Redesigning an antibody against hydroxymyristoyl-ACP dehydratase

The target was hydroxymyristoyl-ACP dehydratase from a Gammaproteobacteria bacterium: MVNDSVNLRVAVSHPCFPGHFPGNPIVPGVVILDMVTENILARYPGCRISGFPKVKFLSPLSPDIEFLLTWEERPDGDIDFYCDTENLRLVQGRIRLDKTR

The starting antibody Fv, numbered sequentially along each chain, was: VH: EVQLQESGPSLVKPSQTLSLTCSVTGDVEKSDPVSWIRKFPGNKLEYMGYIDGNGNTGYHPSLKSRISITRDTSKNQHYLQLSSVTTEDTATYYCANLLRGYWGEGTLVTVSA VL: DIVLTQSPATLSVTPGDSVSLSCRASQSVENRLHWYQQKSHESPRLLIKYVSLRESGIPSRFSGSGSGTDFTLSINSVETEDFGMYFCQQSQSEISTFGGGTKLEIK

Modelled complex:
Amino acid sequence: MVNDSVNLRVAVSHPCFPGHFPGNPIVPGVVILDMVTENILARYPGCRISGFPKVKFLSPLSPDIEFLLTWEERPDGDIDFYCDTENLRLVQGRIRLDKTR
Amino acid sequence: EVQLQESGPSLVKPSQTLSLTCSVTGDVEKSDPVSWIRKFPGNKLEYMGYIDGNGNTGYHPSLKSRISITRDTSKNQHYLQLSSVTTEDTATYYCANLLRGYWGEGTLVTVSA
Amino acid sequence: DIVLTQSPATLSVTPGDSVSLSCRASQSVENRLHWYQQKSHESPRLLIKYVSLRESGIPSRFSGSGSGTDFTLSINSVETEDFGMYFCQQSQSEISTFGGGTKLEIK
């Protein structure tokens, strides 16, 4: 399996926070998944995301909290990914890649 | 880059409270977590506890009745207090950001009458 | 607590030898297992994170493998700068634990 990682955070200035939620900003799950796909695809030129067979959100992510994205290739070609802070698991799931030609 | 530096007394008497400060400099984010780890004589490492970017804390169960970890985000400082110390608390104390792999230089604290 | 048991306690080698250091967990830590080096009078240095990911600046002679409960740090062709203590750390639980360490020393 090939493993890789990247440190990420969502700045408090990010446009996703108005509306999510007054007085208690939380990063929307879709924003986390967009960051995951962007960073993984940077390592797989010529591929696109065709789906998310599994996604589980375990803990909320606040603005400016750093987390680590790690991922590994499965034998079937899907990618398992994990997002962790130092002490908490945030998100884990699986993405499917297709070649684009 | 981030730098962490521990400071405080090097000698503490039994039954007193050990108080240490961790000063964080460099590319500092107020939301960065800080963990406290100590190394006993004989090279045993113990994770004491943490304070995260939201101010939430977690403590080692054996220390929970005696430990407090706090911070002042305006000063980029974090504080460890360990009450009712004994000679078994003699160790080198580190503050760290484990997610990024940054450790302070460590400070030796000796508990002795 | 998740107990991490490292073996051997001491490993004496000549520069150029290849070695393997073991870390066993009392219960599964999945892939949340990390390796540190600590030389005399220095702070711990992160070598390998998440079983097999070398930290930036770590020489390629260091590699990690394993999963679940059994993990290995391998050093291919030990250099004189590699002598010191090696610790594993698990972050599966909220409160991390460290192994007892392996001392790598010159024969």

Nothing was tested at the bench; every structure and every effect on binding was predicted by a model.

In the first round, heavy-chain L98->V/L99->V made predicted binding far weaker. In CDR-H3, L98 had rested against the target's E86 and hydrogen-bonded to it through the backbone, while L99 had touched the target's E66, F67 and E86. The variant could not be placed reliably. Valine is shorter and branches nearer the backbone, so it may have lost reach or distorted the loop, though neither substitution was tested alone.

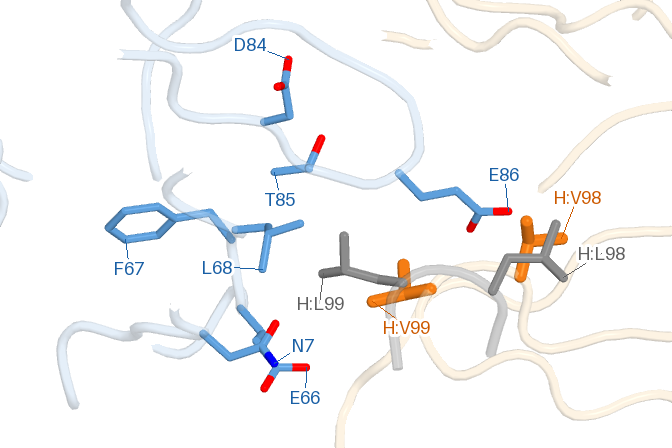
Heavy-chain L98->V/L99->V near the target's E66, F67 and E86, with old side chains gray, new ones orange and target residues blue. Dashes in these pictures mark polar contacts in a single prediction; the text follows the consensus of the predictions, so the two can differ.

Heavy-chain S31->K/S35->D, compared with the incumbent (the best design so far), produced much looser predicted binding. S31 had lain against the target's D64, and S35 had hydrogen-bonded to its E86. No trustworthy complex emerged. Lysine might have suited D64, but aspartate put a negative charge where a hydroxyl had served a glutamate, making it the likelier culprit.

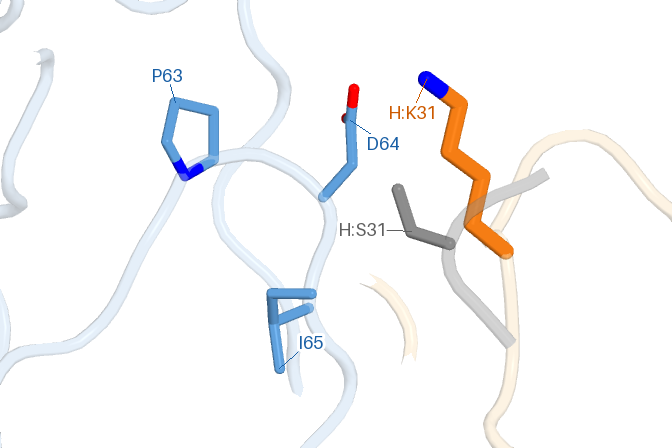
Heavy-chain S31->K, overlaid on the earlier design's pose, near the target's P63, D64 and I65.

Next came heavy-chain Y50->L, and predicted binding improved. The tyrosine in CDR-H2 had touched the target's N87, whereas leucine reached both E86 and N87. That fit may have helped, although heavy-chain Y47 and the backbone of light-chain E94 lost their hydrogen bonds to N87. This variant became the incumbent.

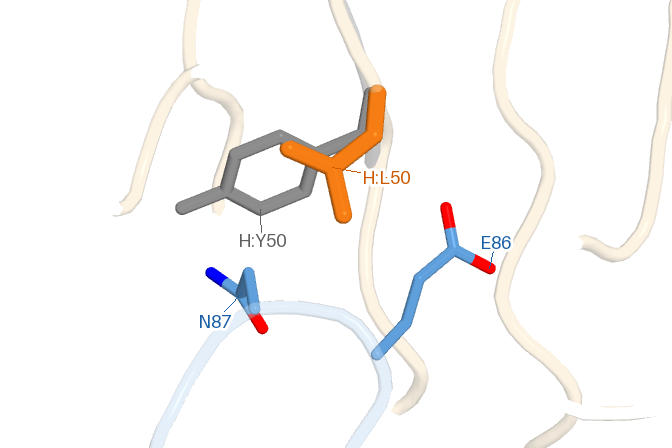
Heavy-chain Y50->L beside the target's E86 and N87.

Bearing light-chain Y50->H, the antibody was predicted to bind less strongly. This CDR-L2 tyrosine had spanned the target's V2, L68 and T70 and hydrogen-bonded to D84. Histidine kept only T70, and neighboring light-chain K49 traded a hydrogen bond to the target's S5 for contact with L68. The smaller ring apparently could not cover the greasy patch and reach the aspartate.

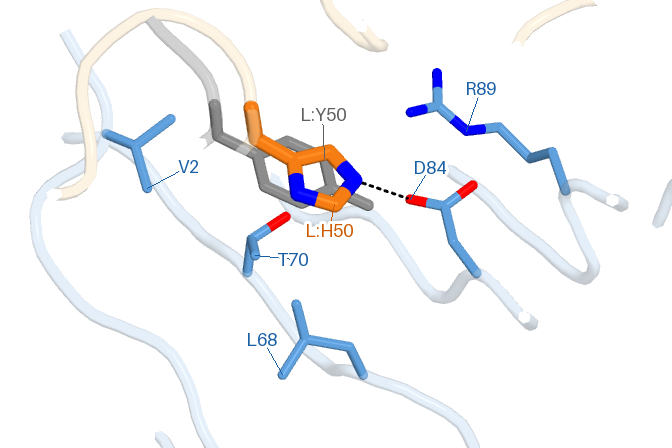
Light-chain Y50->H near the target's V2, L68, T70 and D84.

In terms of predicted binding, heavy-chain E29->I was neither a gain nor a loss. The CDR-H1 glutamate had formed a salt bridge with the target's R9, and isoleucine simply leaned on that arginine. Exposed salt bridges often contribute little because water competes for both partners, which may have applied here. The incumbent stayed.

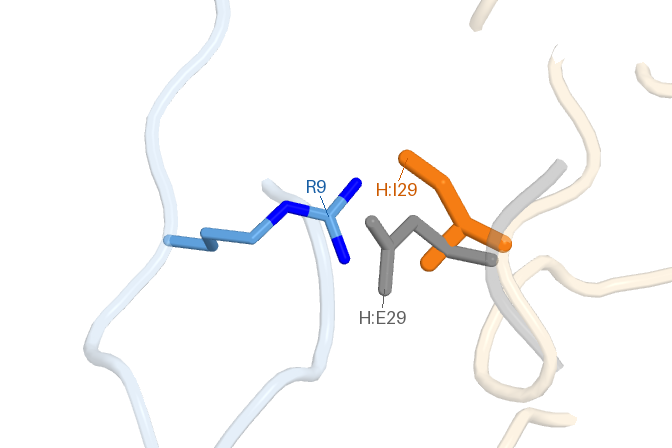
Heavy-chain E29->I beside the target's R9.

The heavy-chain P33->R/N54->S variant was predicted to bind about as well as the incumbent. Proline had only grazed the target's E86, while arginine formed a salt bridge with it. Meanwhile, N54's contact with the target's I65 dwindled to serine's faint brush with S62 and I65. A gain and a loss may have canceled, and neither substitution was kept.

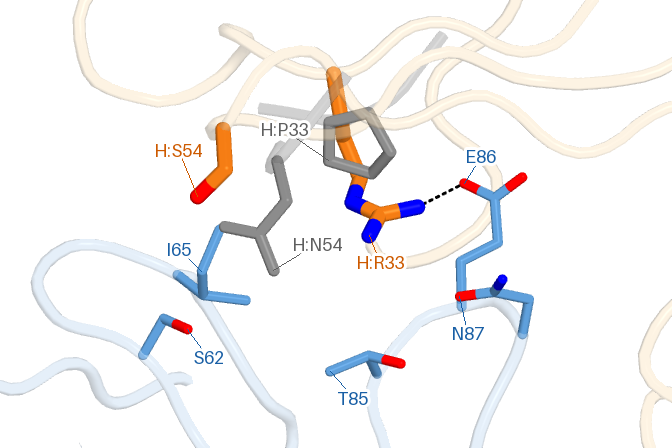
Heavy-chain P33->R/N54->S near the target's S62, I65 and E86.

Heavy-chain P33->H/N56->S made predicted binding stronger. Histidine replaced proline's glancing touch by settling against the target's E86 and hydrogen-bonding to it. Position 56 had no lasting target contact before or after. Elsewhere, heavy-chain D32 lost its salt bridge to the target's R9, but like-charge encounters also disappeared, between D32 and the target's E66 and between heavy-chain R100 and R9. The histidine was a plausible contributor, though it was never isolated. Both substitutions were carried forward.

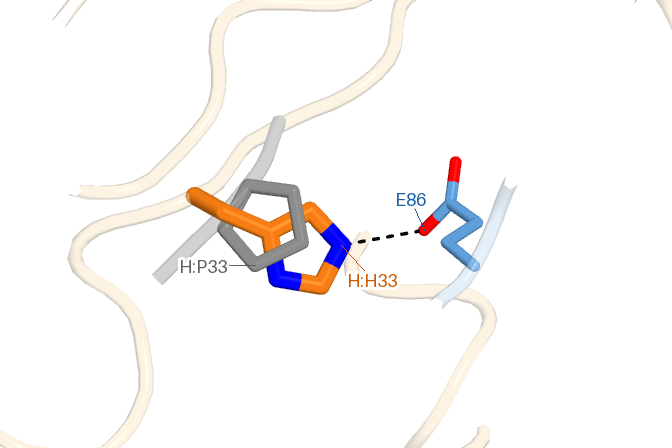
Heavy-chain P33->H beside the target's E86.

Heavy-chain E29->I, tried on this new incumbent, produced equivalent predicted binding. This time a backbone hydrogen bond with the target's R9 gave way to simple side-chain contact. The position again seemed indifferent to charge, and glutamate stayed.

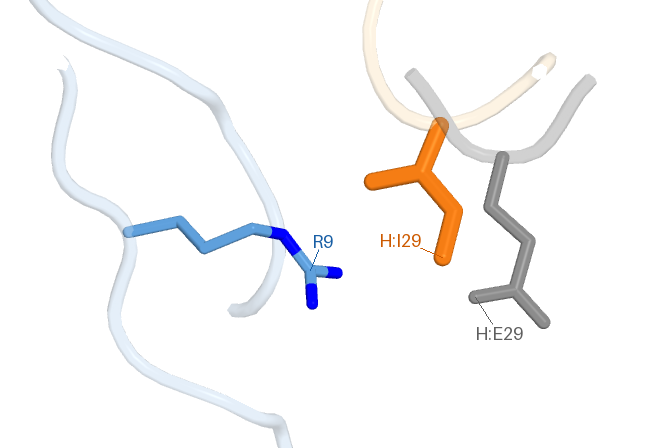
Heavy-chain E29->I next to the target's R9.

With heavy-chain L99->Y/light-chain Y50->Q, predicted binding deteriorated sharply. The leucine had nestled among the target's E66, F67, L68, T85 and E86, and the tyrosine had covered V2, L68 and T70 while bonding to D84. The variant had no dependable placement. Tyrosine may have been too bulky for the leucine's niche, and glutamine lacked the broad ring that light-chain position 50 seemed to need. Either could have been responsible.

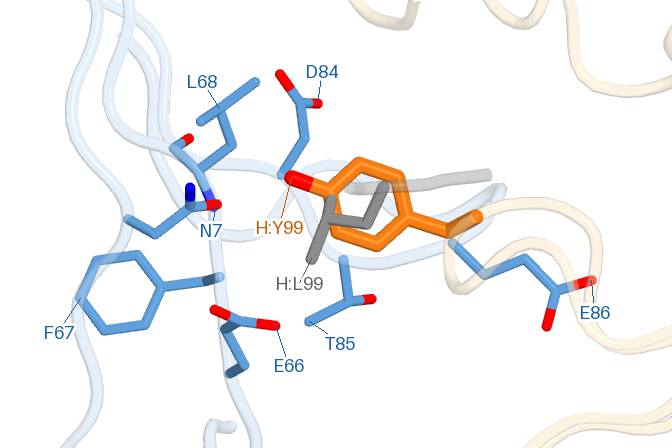
Heavy-chain L99->Y among the target's E66, F67, L68, T85 and E86.

Bearing heavy-chain G53->D, the antibody was predicted to bind far less strongly. Glycine had just skimmed the target's I65. Aspartate made a salt bridge with R9, touched D64 and I65, and hydrogen-bonded to the backbone of E66. Heavy-chain N54 switched its hydrogen bond from the target's S62 to the backbone of P63. These richer contacts did not explain the drop, although lodging a charge near the acidic D64 and E66 may have been costly.

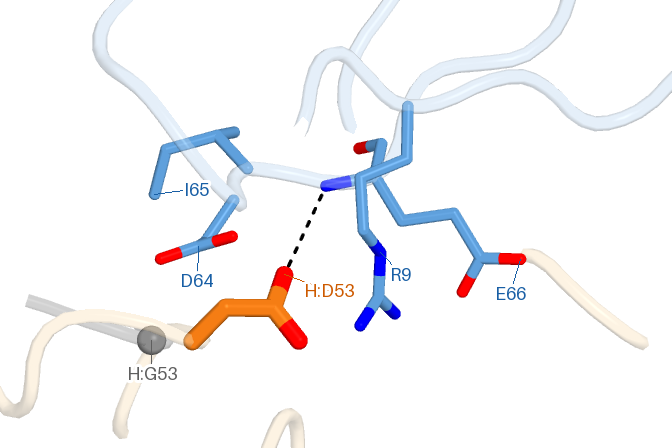
Heavy-chain G53->D near the target's R9, D64, I65 and E66.

For predicted binding, light-chain S91->T was a step neither forward nor back. Both residues sat at the very edge of the target's E86, so the extra methyl group had little to work with. Light-chain E94 gained contact with the target's N87, while heavy-chain Y47 and the backbone of heavy-chain L98 lost hydrogen bonds to E86. Serine was retained.

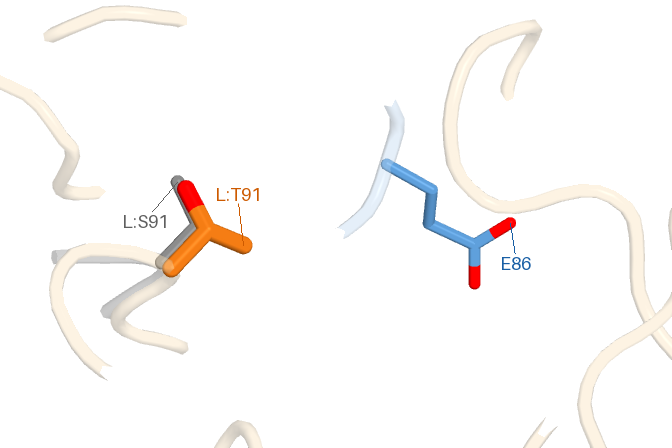
Light-chain S91->T near the target's E86.

The heavy-chain D32->K/L50->Y variant was predicted to bind better. Neither residue at position 32 held a persistent target contact, and the restored tyrosine touched the target's N87 as leucine had. Around them, heavy-chain H33 and Y47 gained hydrogen bonds to N87, and heavy-chain D52 met the target's I65. Since the opposite swap at position 50 had helped earlier, tyrosine was not simply superior. Its value may have depended on the new neighbors, or lysine may have better suited the acidic surface nearby. The pair entered the incumbent.

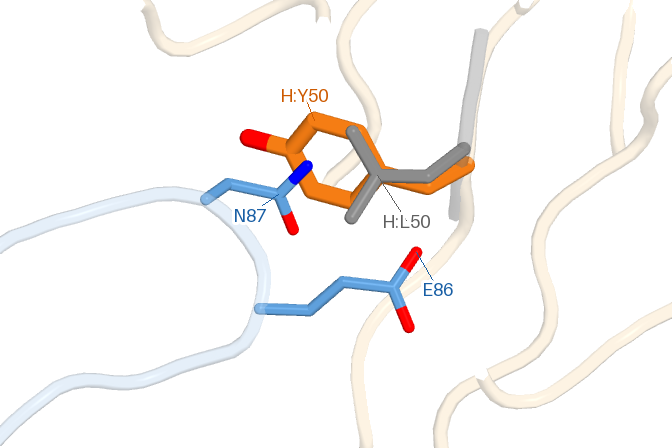
Heavy-chain L50->Y beside the target's E86 and N87.

Heavy-chain E29->I/K30->A left predicted binding no different. Glutamate by now had no stable partner, while isoleucine reached the target's R9 and D64. Lysine and alanine each only brushed its E66. Heavy-chain D52 lost the target's I65, and light-chain N31 lost a hydrogen bond to its R89, perhaps offsetting any gain. The incumbent stood.

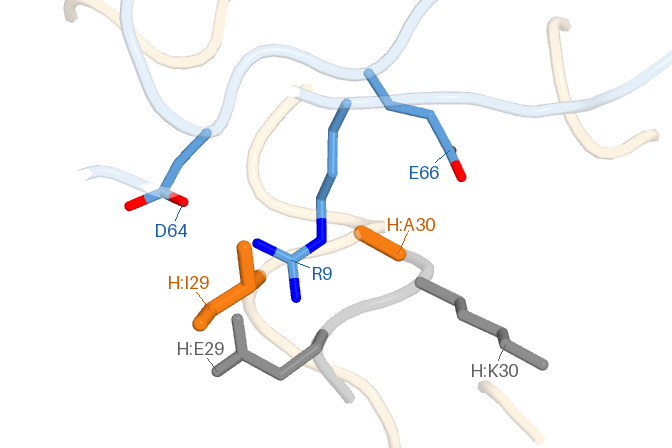
Heavy-chain E29->I/K30->A near the target's R9, D64 and E66.

Light-chain L53->N, set against the incumbent, produced looser predicted binding. Leucine had lain across the target's V2 and D4, whereas asparagine touched only N3. Light-chain Y50 also lost V2, and light-chain S52 exchanged contact with the target's M1 for a hydrogen bond to N3. New contacts with the target's Y82 and D84 did not compensate, suggesting that its N-terminus preferred a nonpolar partner.

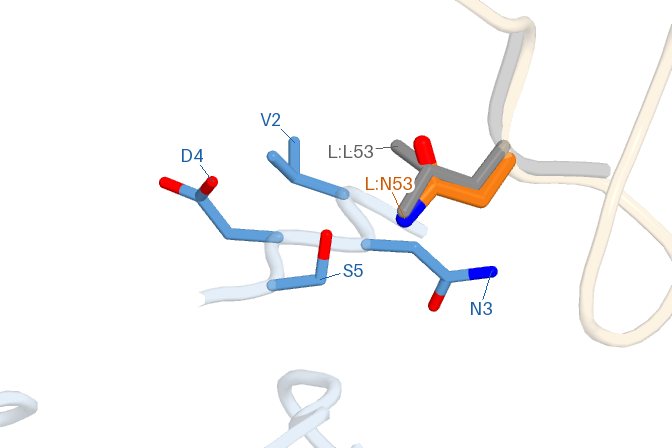
Light-chain L53->N beside the target's V2, N3 and D4.

With heavy-chain G53->A/light-chain S93->G, predicted binding was essentially unchanged. Alanine touched the target's D64 where glycine had skimmed I65, and light-chain position 93 remained on the fringe of the target's N87. A small neutral side chain thus seemed acceptable where aspartate had not been. Neither substitution was adopted.

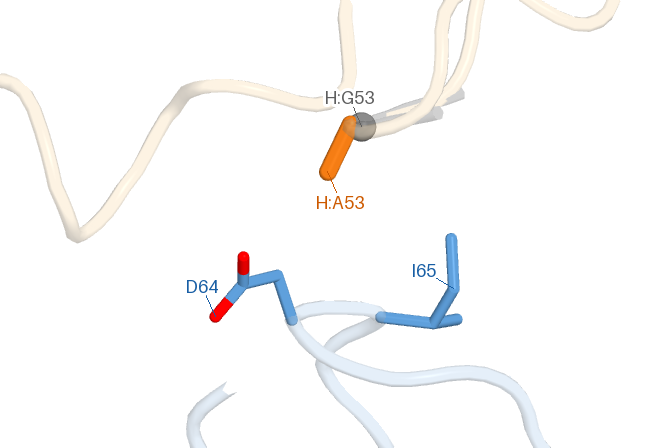
Heavy-chain G53->A near the target's D64 and I65.

The best design overall came from the twelfth round and differed from the start by heavy-chain D32->K/P33->H/N56->S. It was predicted to bind far better than the starting antibody, with a confidently modelled interface.

Its sequence was: VH: EVQLQESGPSLVKPSQTLSLTCSVTGDVEKSKHVSWIRKFPGNKLEYMGYIDGNGSTGYHPSLKSRISITRDTSKNQHYLQLSSVTTEDTATYYCANLLRGYWGEGTLVTVSA VL: DIVLTQSPATLSVTPGDSVSLSCRASQSVENRLHWYQQKSHESPRLLIKYVSLRESGIPSRFSGSGSGTDFTLSINSVETEDFGMYFCQQSQSEISTFGGGTKLEIK

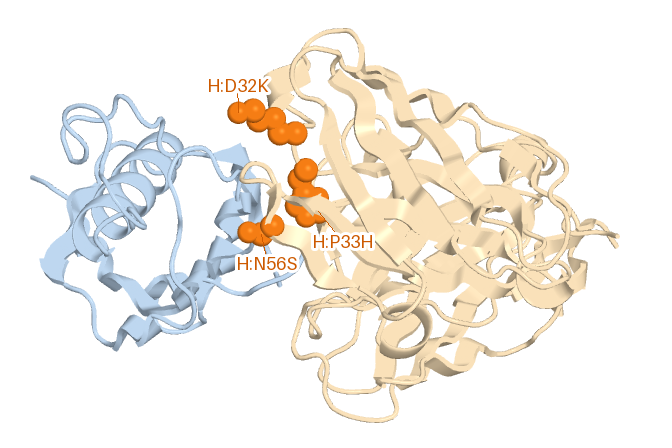
The final complex, with the target pale blue, the antibody pale orange and side chains that differ from the start as orange spheres.

The predictions favored surrounding the target's E86 and N87 with hydrogen-bonding partners: heavy-chain H33, S35 and Y47, plus the backbones of heavy-chain L98 and L99 and light-chain E94. Heavy-chain position 50 could take leucine or tyrosine, depending on context. They also favored keeping the CDR-H3 leucines, with L99 seated by the target's F67 and L68, and heavy-chain R100 remained paired with its E66. On the light chain, they favored tyrosine at 50 to cover the target's V2, L68 and T70 and bond to D84, and nonpolar leucine at 53 against its N-terminus.

The changes to avoid, by these predictions, were smaller or more polar residues at those light-chain positions and aspartate at heavy-chain 53, where glycine or alanine sufficed. Resizing the CDR-H3 leucines and placing an acid at heavy-chain 35 also looked risky, though these were tried only in pairs. Peripheral changes at heavy-chain 29 and 30 or light-chain 91 and 93 offered no predicted benefit.